# Side-chain replacements in a nanobody against a Williamsia head-to-tail stopper

The surface that the nanobody covered on the Williamsia head-to-tail stopper comprised a short helix near the N terminus, strand segments and nearby loops. Structures and binding effects alike were computed, and however plausible, none was measured.

Target sequence: MTDPLAVFYTWPLKIRRKGGQTAKGSTFEPEVTVLSRIRMVSQLATDADGREVMSIATASMAADTPHIPVGSKVTLPAELGGAEATVEIAGLHDTKIPGMPAYYQVSLV

Starting nanobody: QVQLVESGGGLVQPGGRLRLSCAASGFTFSLSDMQWYRQSPGTERELVAAIARGGDRTDYGDSVKGRFTISRDNAKTTVYLEMNSLKPEDTATYYCSAWTLYGNYWGRGTQVTVSS

Co-folded model of the target and the binder:
């Protein structure tokens, strides 16, 4: 069992990673699909400016997922409403279960 | 209120078979991933088997691969563990777990004892 969490990554997320700024606003990389585990739980989160926001979901992915910058766009699966959300928090997380791997998680607003 | 009720445990001789069931309620079963864990006294709880919400992806702990089979019946909201070729080392309390869109939940467990 290389990554016992991998069996649970079954929800497709469509992700457009935020690129650089231009005179016309942010750019975005081409859309990619990443399999994930999703929590549809509203949570209070703090954005990059220190303001409180309500997240609509969190998504967990394989630990080796390339970084997803704050401000990236994510489309939820149609079965869960298909909303487009913005990444407010992203990073590596630990399950705190011995022998279980870390995972990459994003909080979505 | 989420409920997970395990059944089917008992005493069996080495080489024997058991089928565990976990009846689930209080959440959308078809959108949830299900697992079996086990724990013996003095050890940490370990993953035995996992099955994805669609039933098409499964995984097993190395010590049970080839002997145990996880399955699910979404119409009956039930997950199963078929245990074959049981060994004394399989003696443990077996727990059903559900990883839902809204949280993780555990059953109370069922005892499996494999003894001569």
């Amino acid at each position: 069992m290389t990554d016992p969490l991998a069996v649970f990554y079954t929800w497709p997320l469509k992700i457009r990673r935020k690129g650089g700024q231009t005179a016309k606003g942010s750019t975005f990389e081409p859309e990619v699909t990443v399999l994930s585990r999703i929590r549809m739980v509203s949570q209070l989160a703090t954005d990059a400016d220190g303001r409180e926001v309500m997240s609509i979901a969190t998504a967990s992915m394989a630990a080796d997922t390339p970084h997803i910058p704050v401000g990236s766009k994510v489309t939820l699966p149609a079965e869960l409403g298909g909303a487009e959300a913005t990444v407010e928090i992203a990073g590596l997380h630990d399950t705190k279960i011995p022998g279980m791997p870390a995972y990459y998680q994003v909080s979505l607003v | 209120q989420v409920q997970l009720v395990e059944s089917g445990g008992g005493l069996v001789q080495p080489g024997g078979r058991l089928r565990l069931s976990c009846a689930a309620s209080g959440f959308t079963f078809s959108l949830s991933d299900m697992q079996w864990y086990r724990q013996s006294p003095g050890t940490e709880r370990e993953l035995v088997a996992a099955i994805a919400r669609g039933g098409d992806r499964t995984d097993y702990g190395d010590s049970v691969k080839g002997r145990f089979t996880i399955s699910r019946d979404n119409a009956k909201t039930t997950v199963y563990l078929e245990m074959n070729s049981l060994k004394p080392e399989d003696t443990a309390t077996y727990y059903c777990s559900a990883w839902t869109l809204y949280g993780n939940y555990w059953g109370r467990g069922t005892q499996v004892t494999v003894s001569s």

Residues were numbered sequentially along each chain, without an antibody numbering scheme. Every replacement was made in the nanobody, and each round was built on and compared with the parent, the best design up to that point.

## Round 1: Ala52 to Lys, Leu101 to Phe, Tyr102 to Phe

Ala52 in CDR2 grazed target Val7 and Thr10. In CDR3, Leu101 lay against target Trp11, Ile38, Met40 and Leu80, with a main-chain hydrogen bond to Met40, while Tyr102 touched target Met40 and Val41. Checked in silico, the variant looked like a large downgrade. It had no reliable placement, leaving the cause unknown.

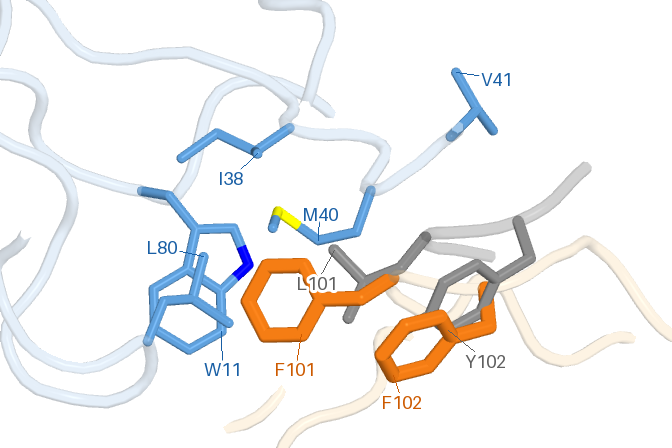
Leu101 to Phe and Tyr102 to Phe near target Trp11, Met40 and Val41, with old side chains gray, new ones orange and target residues blue. The close-ups each come from a single predicted structure, whose polar contacts are dashed; the text goes by what most predictions agree on, which may be fewer bonds.

## Round 2: Arg57 to Tyr, Asp59 to Asn

In CDR2, Arg57 hydrogen-bonded to the target backbone at Ala6 and Tyr9 and touched Val7 and Thr10. Asp59 met target Met1 and Val7. According to the prediction, the pair made the nanobody worse at holding the target. Its position was too uncertain to explain why.

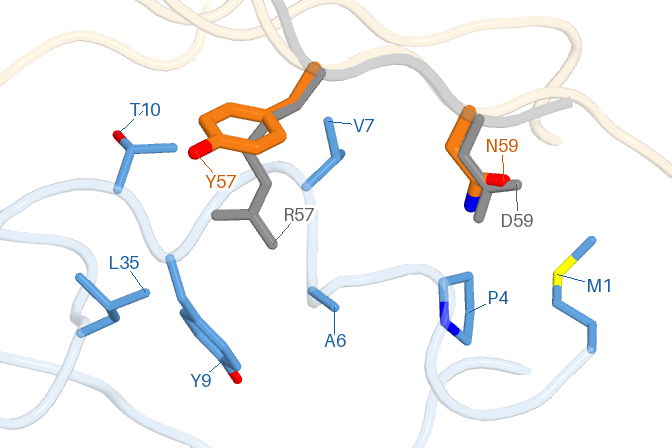
Arg57 to Tyr and Asp59 to Asn near target Met1, Ala6, Val7 and Tyr9.

## Round 3: Asp33 to Gln, Arg57 to His

Asp33 in CDR1 rested on target Phe8, and Arg57 bonded to the target backbone. Predicted recognition was far poorer than in the parent. No dependable complex emerged, though the longer glutamine may have crowded Phe8.

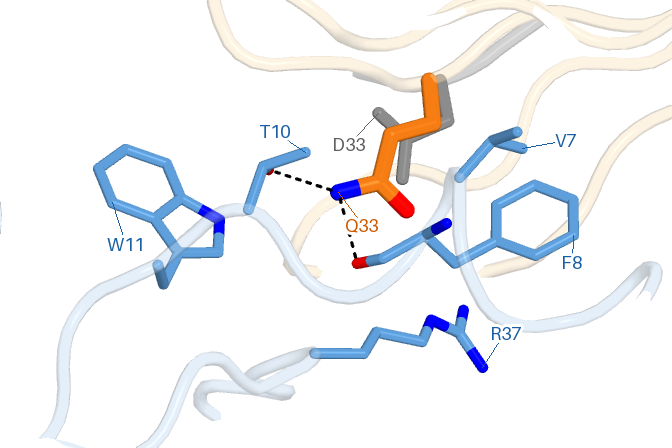
Asp33 to Gln near target Val7, Phe8 and Arg37.

## Round 4: Asp33 to Tyr, Arg53 to Leu, Leu101 to Tyr

Arg53 in CDR2 hydrogen-bonded to the side chain and backbone of target Thr10 and lay against Trp11. Asp33 met target Phe8, and Leu101 occupied the hydrophobic patch around target Met40. Modelled binding worsened.

The nanobody adopted a different orientation. Tyr33 touched target Pro4, Phe8 and Pro101, Leu53 touched target Val7 and Phe8, and Tyr101 also moved onto Phe8. These contacts presumably failed to compensate for the lost hydrogen bonds to Thr10 and Met40.

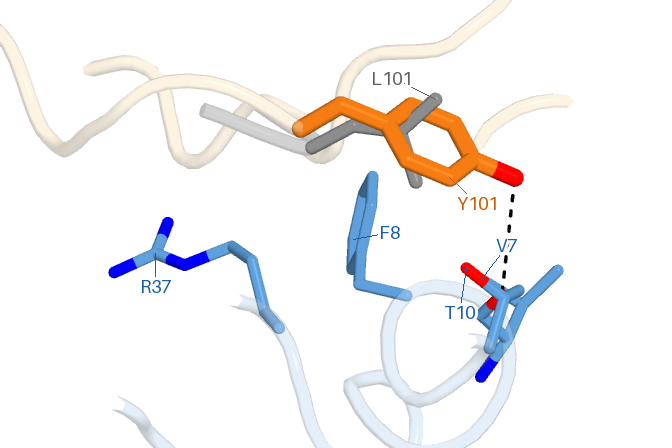
Leu101 to Tyr near target Val7, Phe8 and Arg37, with the old binder laid onto the new pose.

## Round 5: Thr100 to Phe, Leu101 to Arg, Gly103 to Tyr

In CDR3, the Thr100 backbone hydrogen-bonded to target Arg39, which Gly103 only brushed. Leu101 sat among hydrophobic target residues. In silico, this looked like a severe step down, and no contacts could be assigned. Arginine plausibly suited neither the nonpolar patch nor the positive charge nearby.

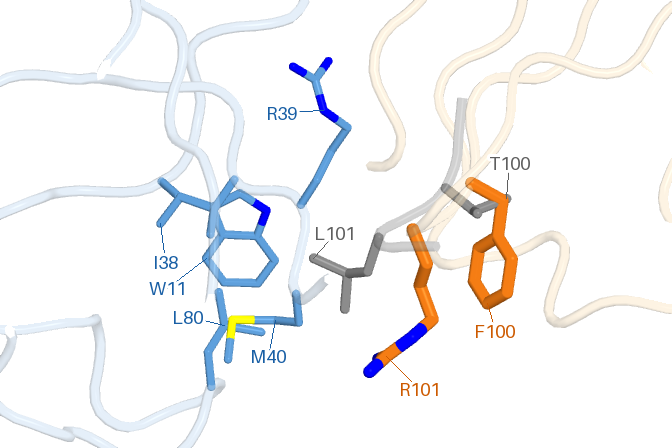
Leu101 to Arg and Thr100 to Phe near target Ile38, Arg39 and Met40.

## Round 6: Arg53 to Asn, Asp59 to Tyr, Leu101 to Asn

The original residues engaged target Thr10 and Trp11, Met1 and Val7, and the Met40 patch, respectively. The prediction made the variant much worse at holding the target. Its orientation was unresolved, but short, polar asparagine may have lacked both arginine's reach and leucine's hydrophobic surface.

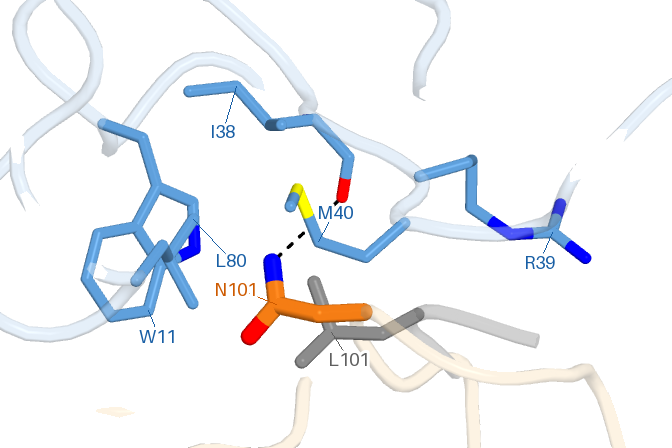
Leu101 to Asn near target Trp11, Ile38, Met40 and Leu80.

## Round 7: Leu31 to Asp, Ala52 to Leu

Leu31 in CDR1 leaned on target Trp11, and Ala52 lay just within reach of target Val7 and Thr10. Computed recognition fell far below the parent's, with no trustworthy arrangement. A carboxylate against the indole, or extra bulk at position 52, could have been responsible.

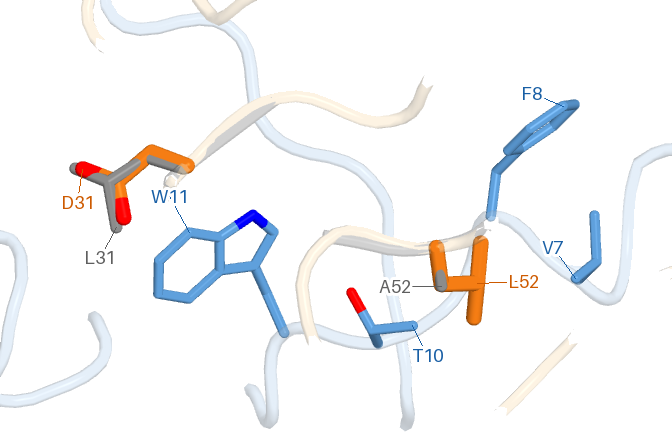
Ala52 to Leu and Leu31 to Asp near target Val7, Thr10 and Trp11, with the variant laid onto the earlier design's pose.

## Round 8: Arg53 to Phe, Asp59 to Ile

Arg53 bonded to target Thr10, and Asp59 adjoined target Met1 and Val7. Predicted binding worsened sharply, and the nanobody could not be placed reliably. Phenylalanine's inability to donate side-chain hydrogen bonds may have contributed.

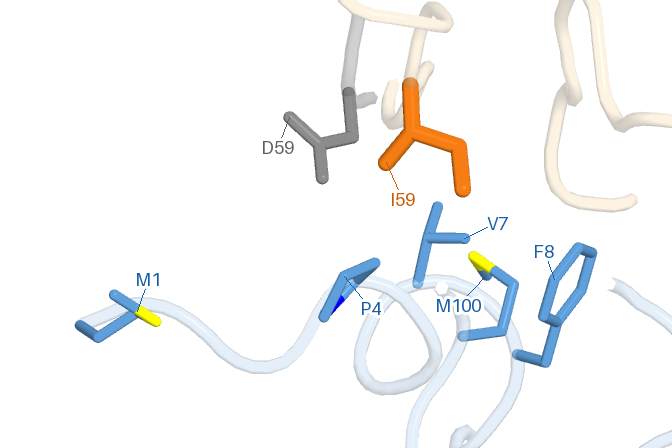
Asp59 to Ile near target Met1, Pro4 and Val7.

## Round 9: Leu31 to Tyr, Asn104 to Asp

Leu31 contacted target Trp11, and Asn104 in CDR3 hydrogen-bonded to target Arg39. Checked in silico, the pair looked like an upgrade, and both replacements entered the parent.

Tyr31 kept Trp11 and also reached target Leu80, while Asp104 formed salt bridges with target Arg37 and Arg39. Contact with target Thr10 was gained by the nanobody's Arg53 and lost by its Arg57. Broader hydrophobic coverage and charge pairing were both plausible causes, but were not tested separately.

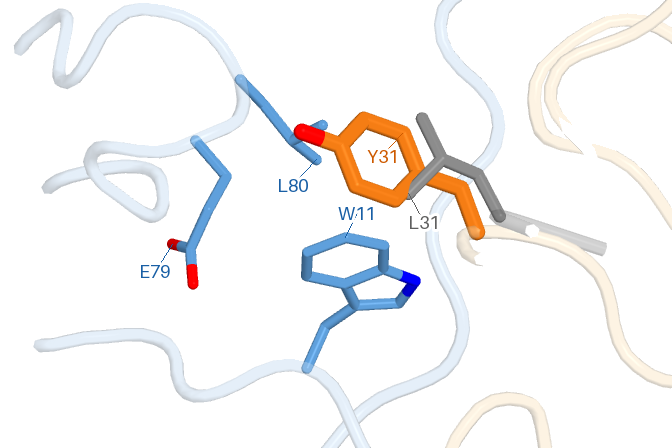
Leu31 to Tyr near target Trp11, Glu79 and Leu80.

## Round 10: Tyr31 to Ile, Asp33 to Val, Arg57 to Tyr

Tyr31 spanned target Trp11 and Leu80, Asp33 met target Phe8, and Arg57 touched target Val7 and bonded to the adjacent backbone. According to the prediction, the variant held the target far less well. No credible complex was obtained, although isoleucine may have been too short to span the same surface.

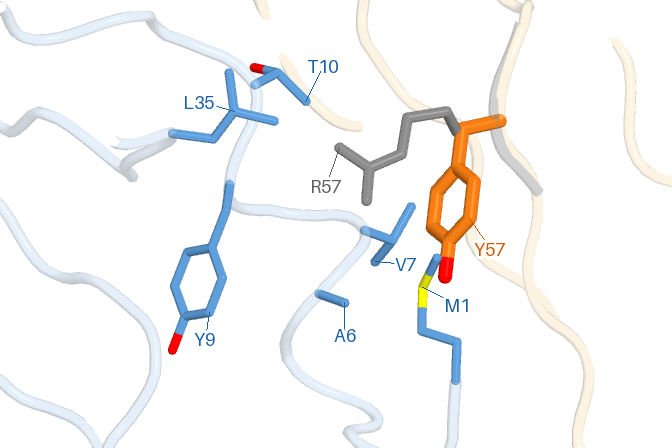
Arg57 to Tyr near target Ala6, Val7 and Tyr9.

## Round 11: Tyr31 to Asn, Tyr102 to Phe, Asp104 to Gly

Tyr31 covered target Trp11 and Leu80, Tyr102 covered target Met40 and Val41, and Asp104 paired with the target arginines. Modelled recognition was much poorer than in the parent.

Phe102 retained its partners, but Asn31 touched only Trp11 and Gly104 made no persistent contact. The missing salt bridges and Leu80 contact were thus likelier causes than the missing hydroxyl at position 102.

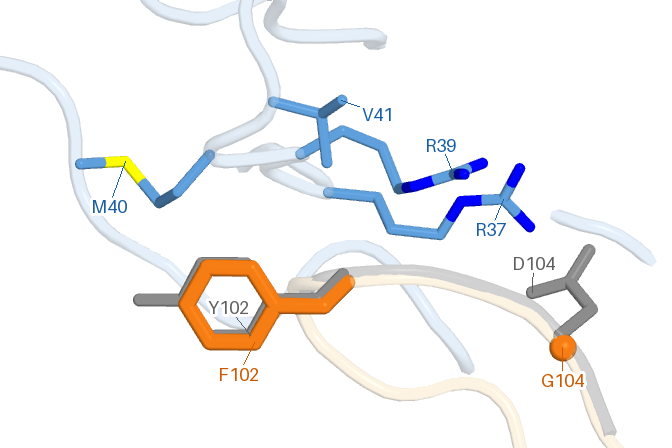
Tyr102 to Phe and Asp104 to Gly near target Arg37, Arg39, Met40 and Val41.

## Round 12: Tyr31 to Met, Asp33 to Arg

Tyr31 lay across target Trp11 and Leu80, and Asp33 abutted target Phe8. Computed binding deteriorated greatly, leaving no well-defined placement. Losing the aromatic ring or bringing a long cation toward target Arg37 might account for this.

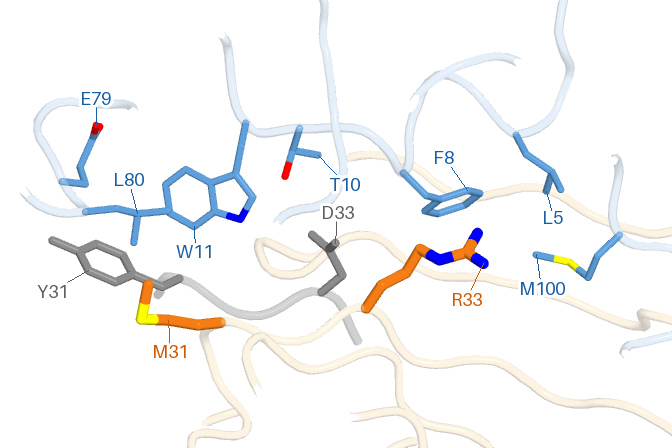
Tyr31 to Met and Asp33 to Arg near target Phe8, Trp11 and Leu80.

## Round 13: Arg53 to Phe, Arg57 to Lys

These arginines hydrogen-bonded to target Thr10 and to the target backbone at Ala6 and Tyr9, respectively. In silico, the variant looked like a major downgrade. Its contacts were indeterminate, but as in round 8, Phe53 could not have reproduced arginine's bonds.

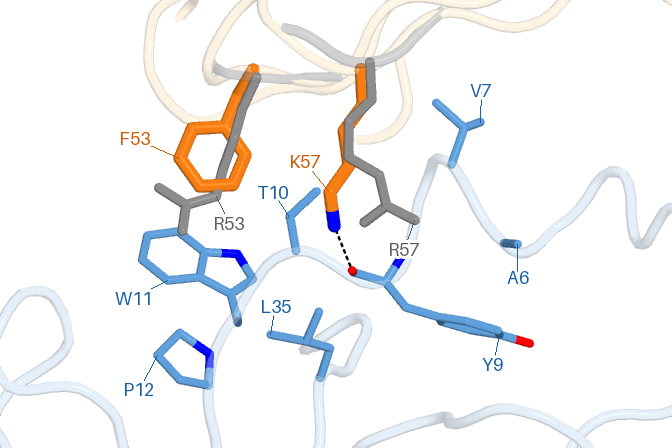
Arg57 to Lys and Arg53 to Phe near target Ala6, Tyr9, Thr10 and Trp11.

## Round 14: Arg53 to His, Tyr102 to Leu

Arg53 engaged target Thr10 and Trp11, while Tyr102 rested on target Met40 and Val41. The prediction left the nanobody far worse at holding the target.

His53 kept both neighbours and a hydrogen bond to Thr10, but lost the bond to its backbone. Leu102 retained only Val41. The nanobody's Ala52 settled against target Thr10, while its Leu101 left target Trp11. The shorter replacements probably loosened both regions.

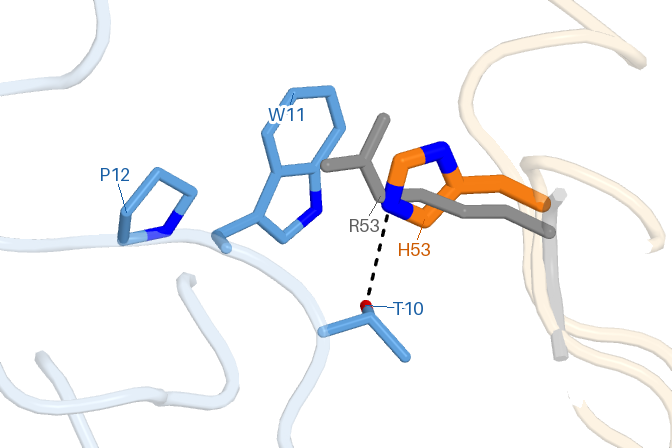
Arg53 to His near target Thr10, Trp11 and Pro12.

## Round 15: Asp33 to Ala, Arg57 to Leu, Trp99 to Asp

Asp33 touched target Phe8, and Arg57 touched target Val7 and bonded to the nearby backbone. Trp99 in CDR3 lay against target Leu5, Phe8 and Arg37. Predicted recognition improved over the parent, and all three replacements were carried forward.

Asp99 still touched Phe8 and formed salt bridges with target Arg37 and Arg39. Ala33 kept Phe8, although the nanobody's Ala50 lost it. Leu57 lay against target Ala6 and Val7, so the former backbone bonds were dispensable in this combination. The gain may have come from moving negative charge away from the phenyl ring and toward the arginines, but no replacement was isolated.

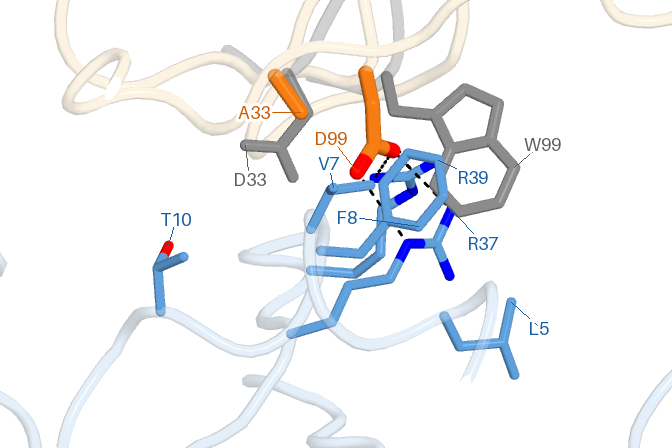
Trp99 to Asp and Asp33 to Ala near target Phe8, Arg37 and Arg39.

## Round 16: Ala33 to Arg, Ile51 to Thr, Arg53 to Lys

Ala33 contacted target Phe8, Ile51 in CDR2 skimmed target Val7, and Arg53 bonded to target Thr10. Modelled binding worsened substantially.

Arg33 touched target Val7 and Phe8 but approached the like charge of target Arg37, and the nanobody's Gln35 and Asp99 both lost Phe8. Lys53 stayed against target Thr10 and Trp11 without the hydrogen bonds, while Thr51 remained marginal. Repulsion, crowding and the missing bonds were all plausible causes.

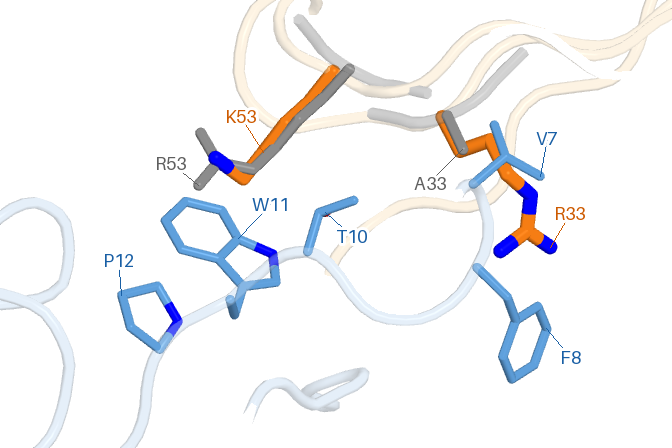
Arg53 to Lys and Ala33 to Arg near target Val7, Phe8, Thr10 and Trp11.

## Round 17: Ala52 to Leu, Leu101 to Ile, Gly103 to Ala

Ala52 now rested on target Val7. Leu101 contacted target Ile38, Met40 and Leu80 and kept its main-chain bond, while Gly103 grazed target Arg39. Checked in silico, the variant looked like a steep downgrade. No reliable structure was available to explain it, although tight spaces may have excluded added bulk or altered branching.

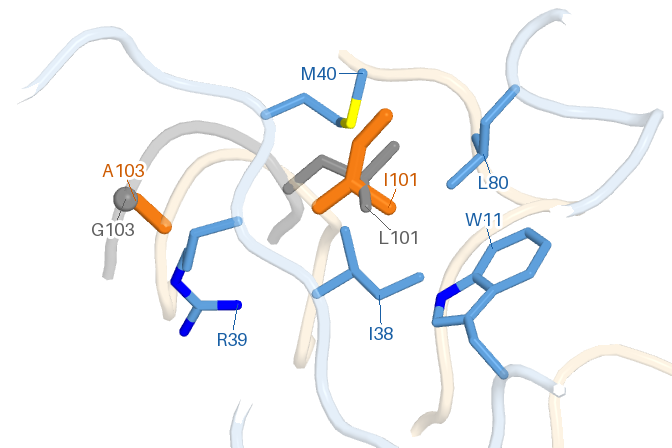
Leu101 to Ile and Gly103 to Ala near target Ile38, Arg39 and Met40.

## The resulting design and the target's preferences

The best design came from round 15 and differed from the start at Tyr31, Ala33, Leu57, Asp99 and Asp104. It was predicted to bind far better than the starting nanobody, with moderate confidence in its interface.

Final nanobody: QVQLVESGGGLVQPGGRLRLSCAASGFTFSYSAMQWYRQSPGTERELVAAIARGGDLTDYGDSVKGRFTISRDNAKTTVYLEMNSLKPEDTATYYCSADTLYGDYWGRGTQVTVSS

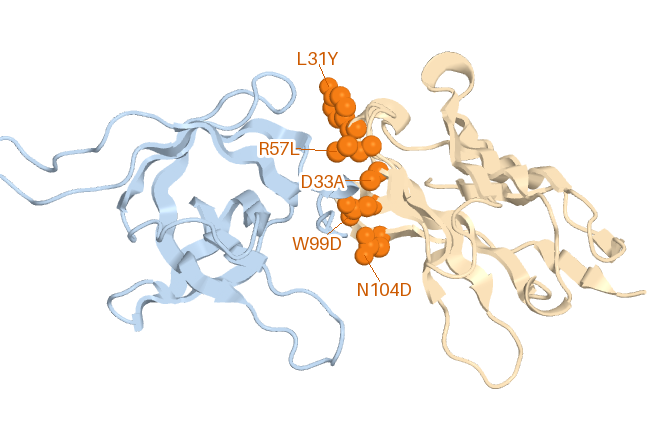
The final complex, with the target pale blue, the nanobody pale orange and side chains that differ from the start as orange spheres.

Because replacements always came in groups, preferences at single positions remained inferences. The predictions favored acidic side chains at nanobody positions 99 and 104, facing target Arg37 and Arg39. They favored tyrosine at 31 across target Trp11 and Leu80, small residues at 33 and 52 against target Phe8 and Val7, and leucine at 57 on the target helix. They also favored keeping Arg53 for its bonds to target Thr10, Leu101 in the target's Ile38, Met40 and Leu80 patch, an aromatic ring at 102 over target Met40 and Val41, and the main-chain bonds from positions 100 and 101.

The predictions argued against positive charge near the target arginines, added bulk at nanobody positions 33, 52 and 103, and every substitute tried for Arg53 or Leu101, even conservative ones such as lysine and isoleucine.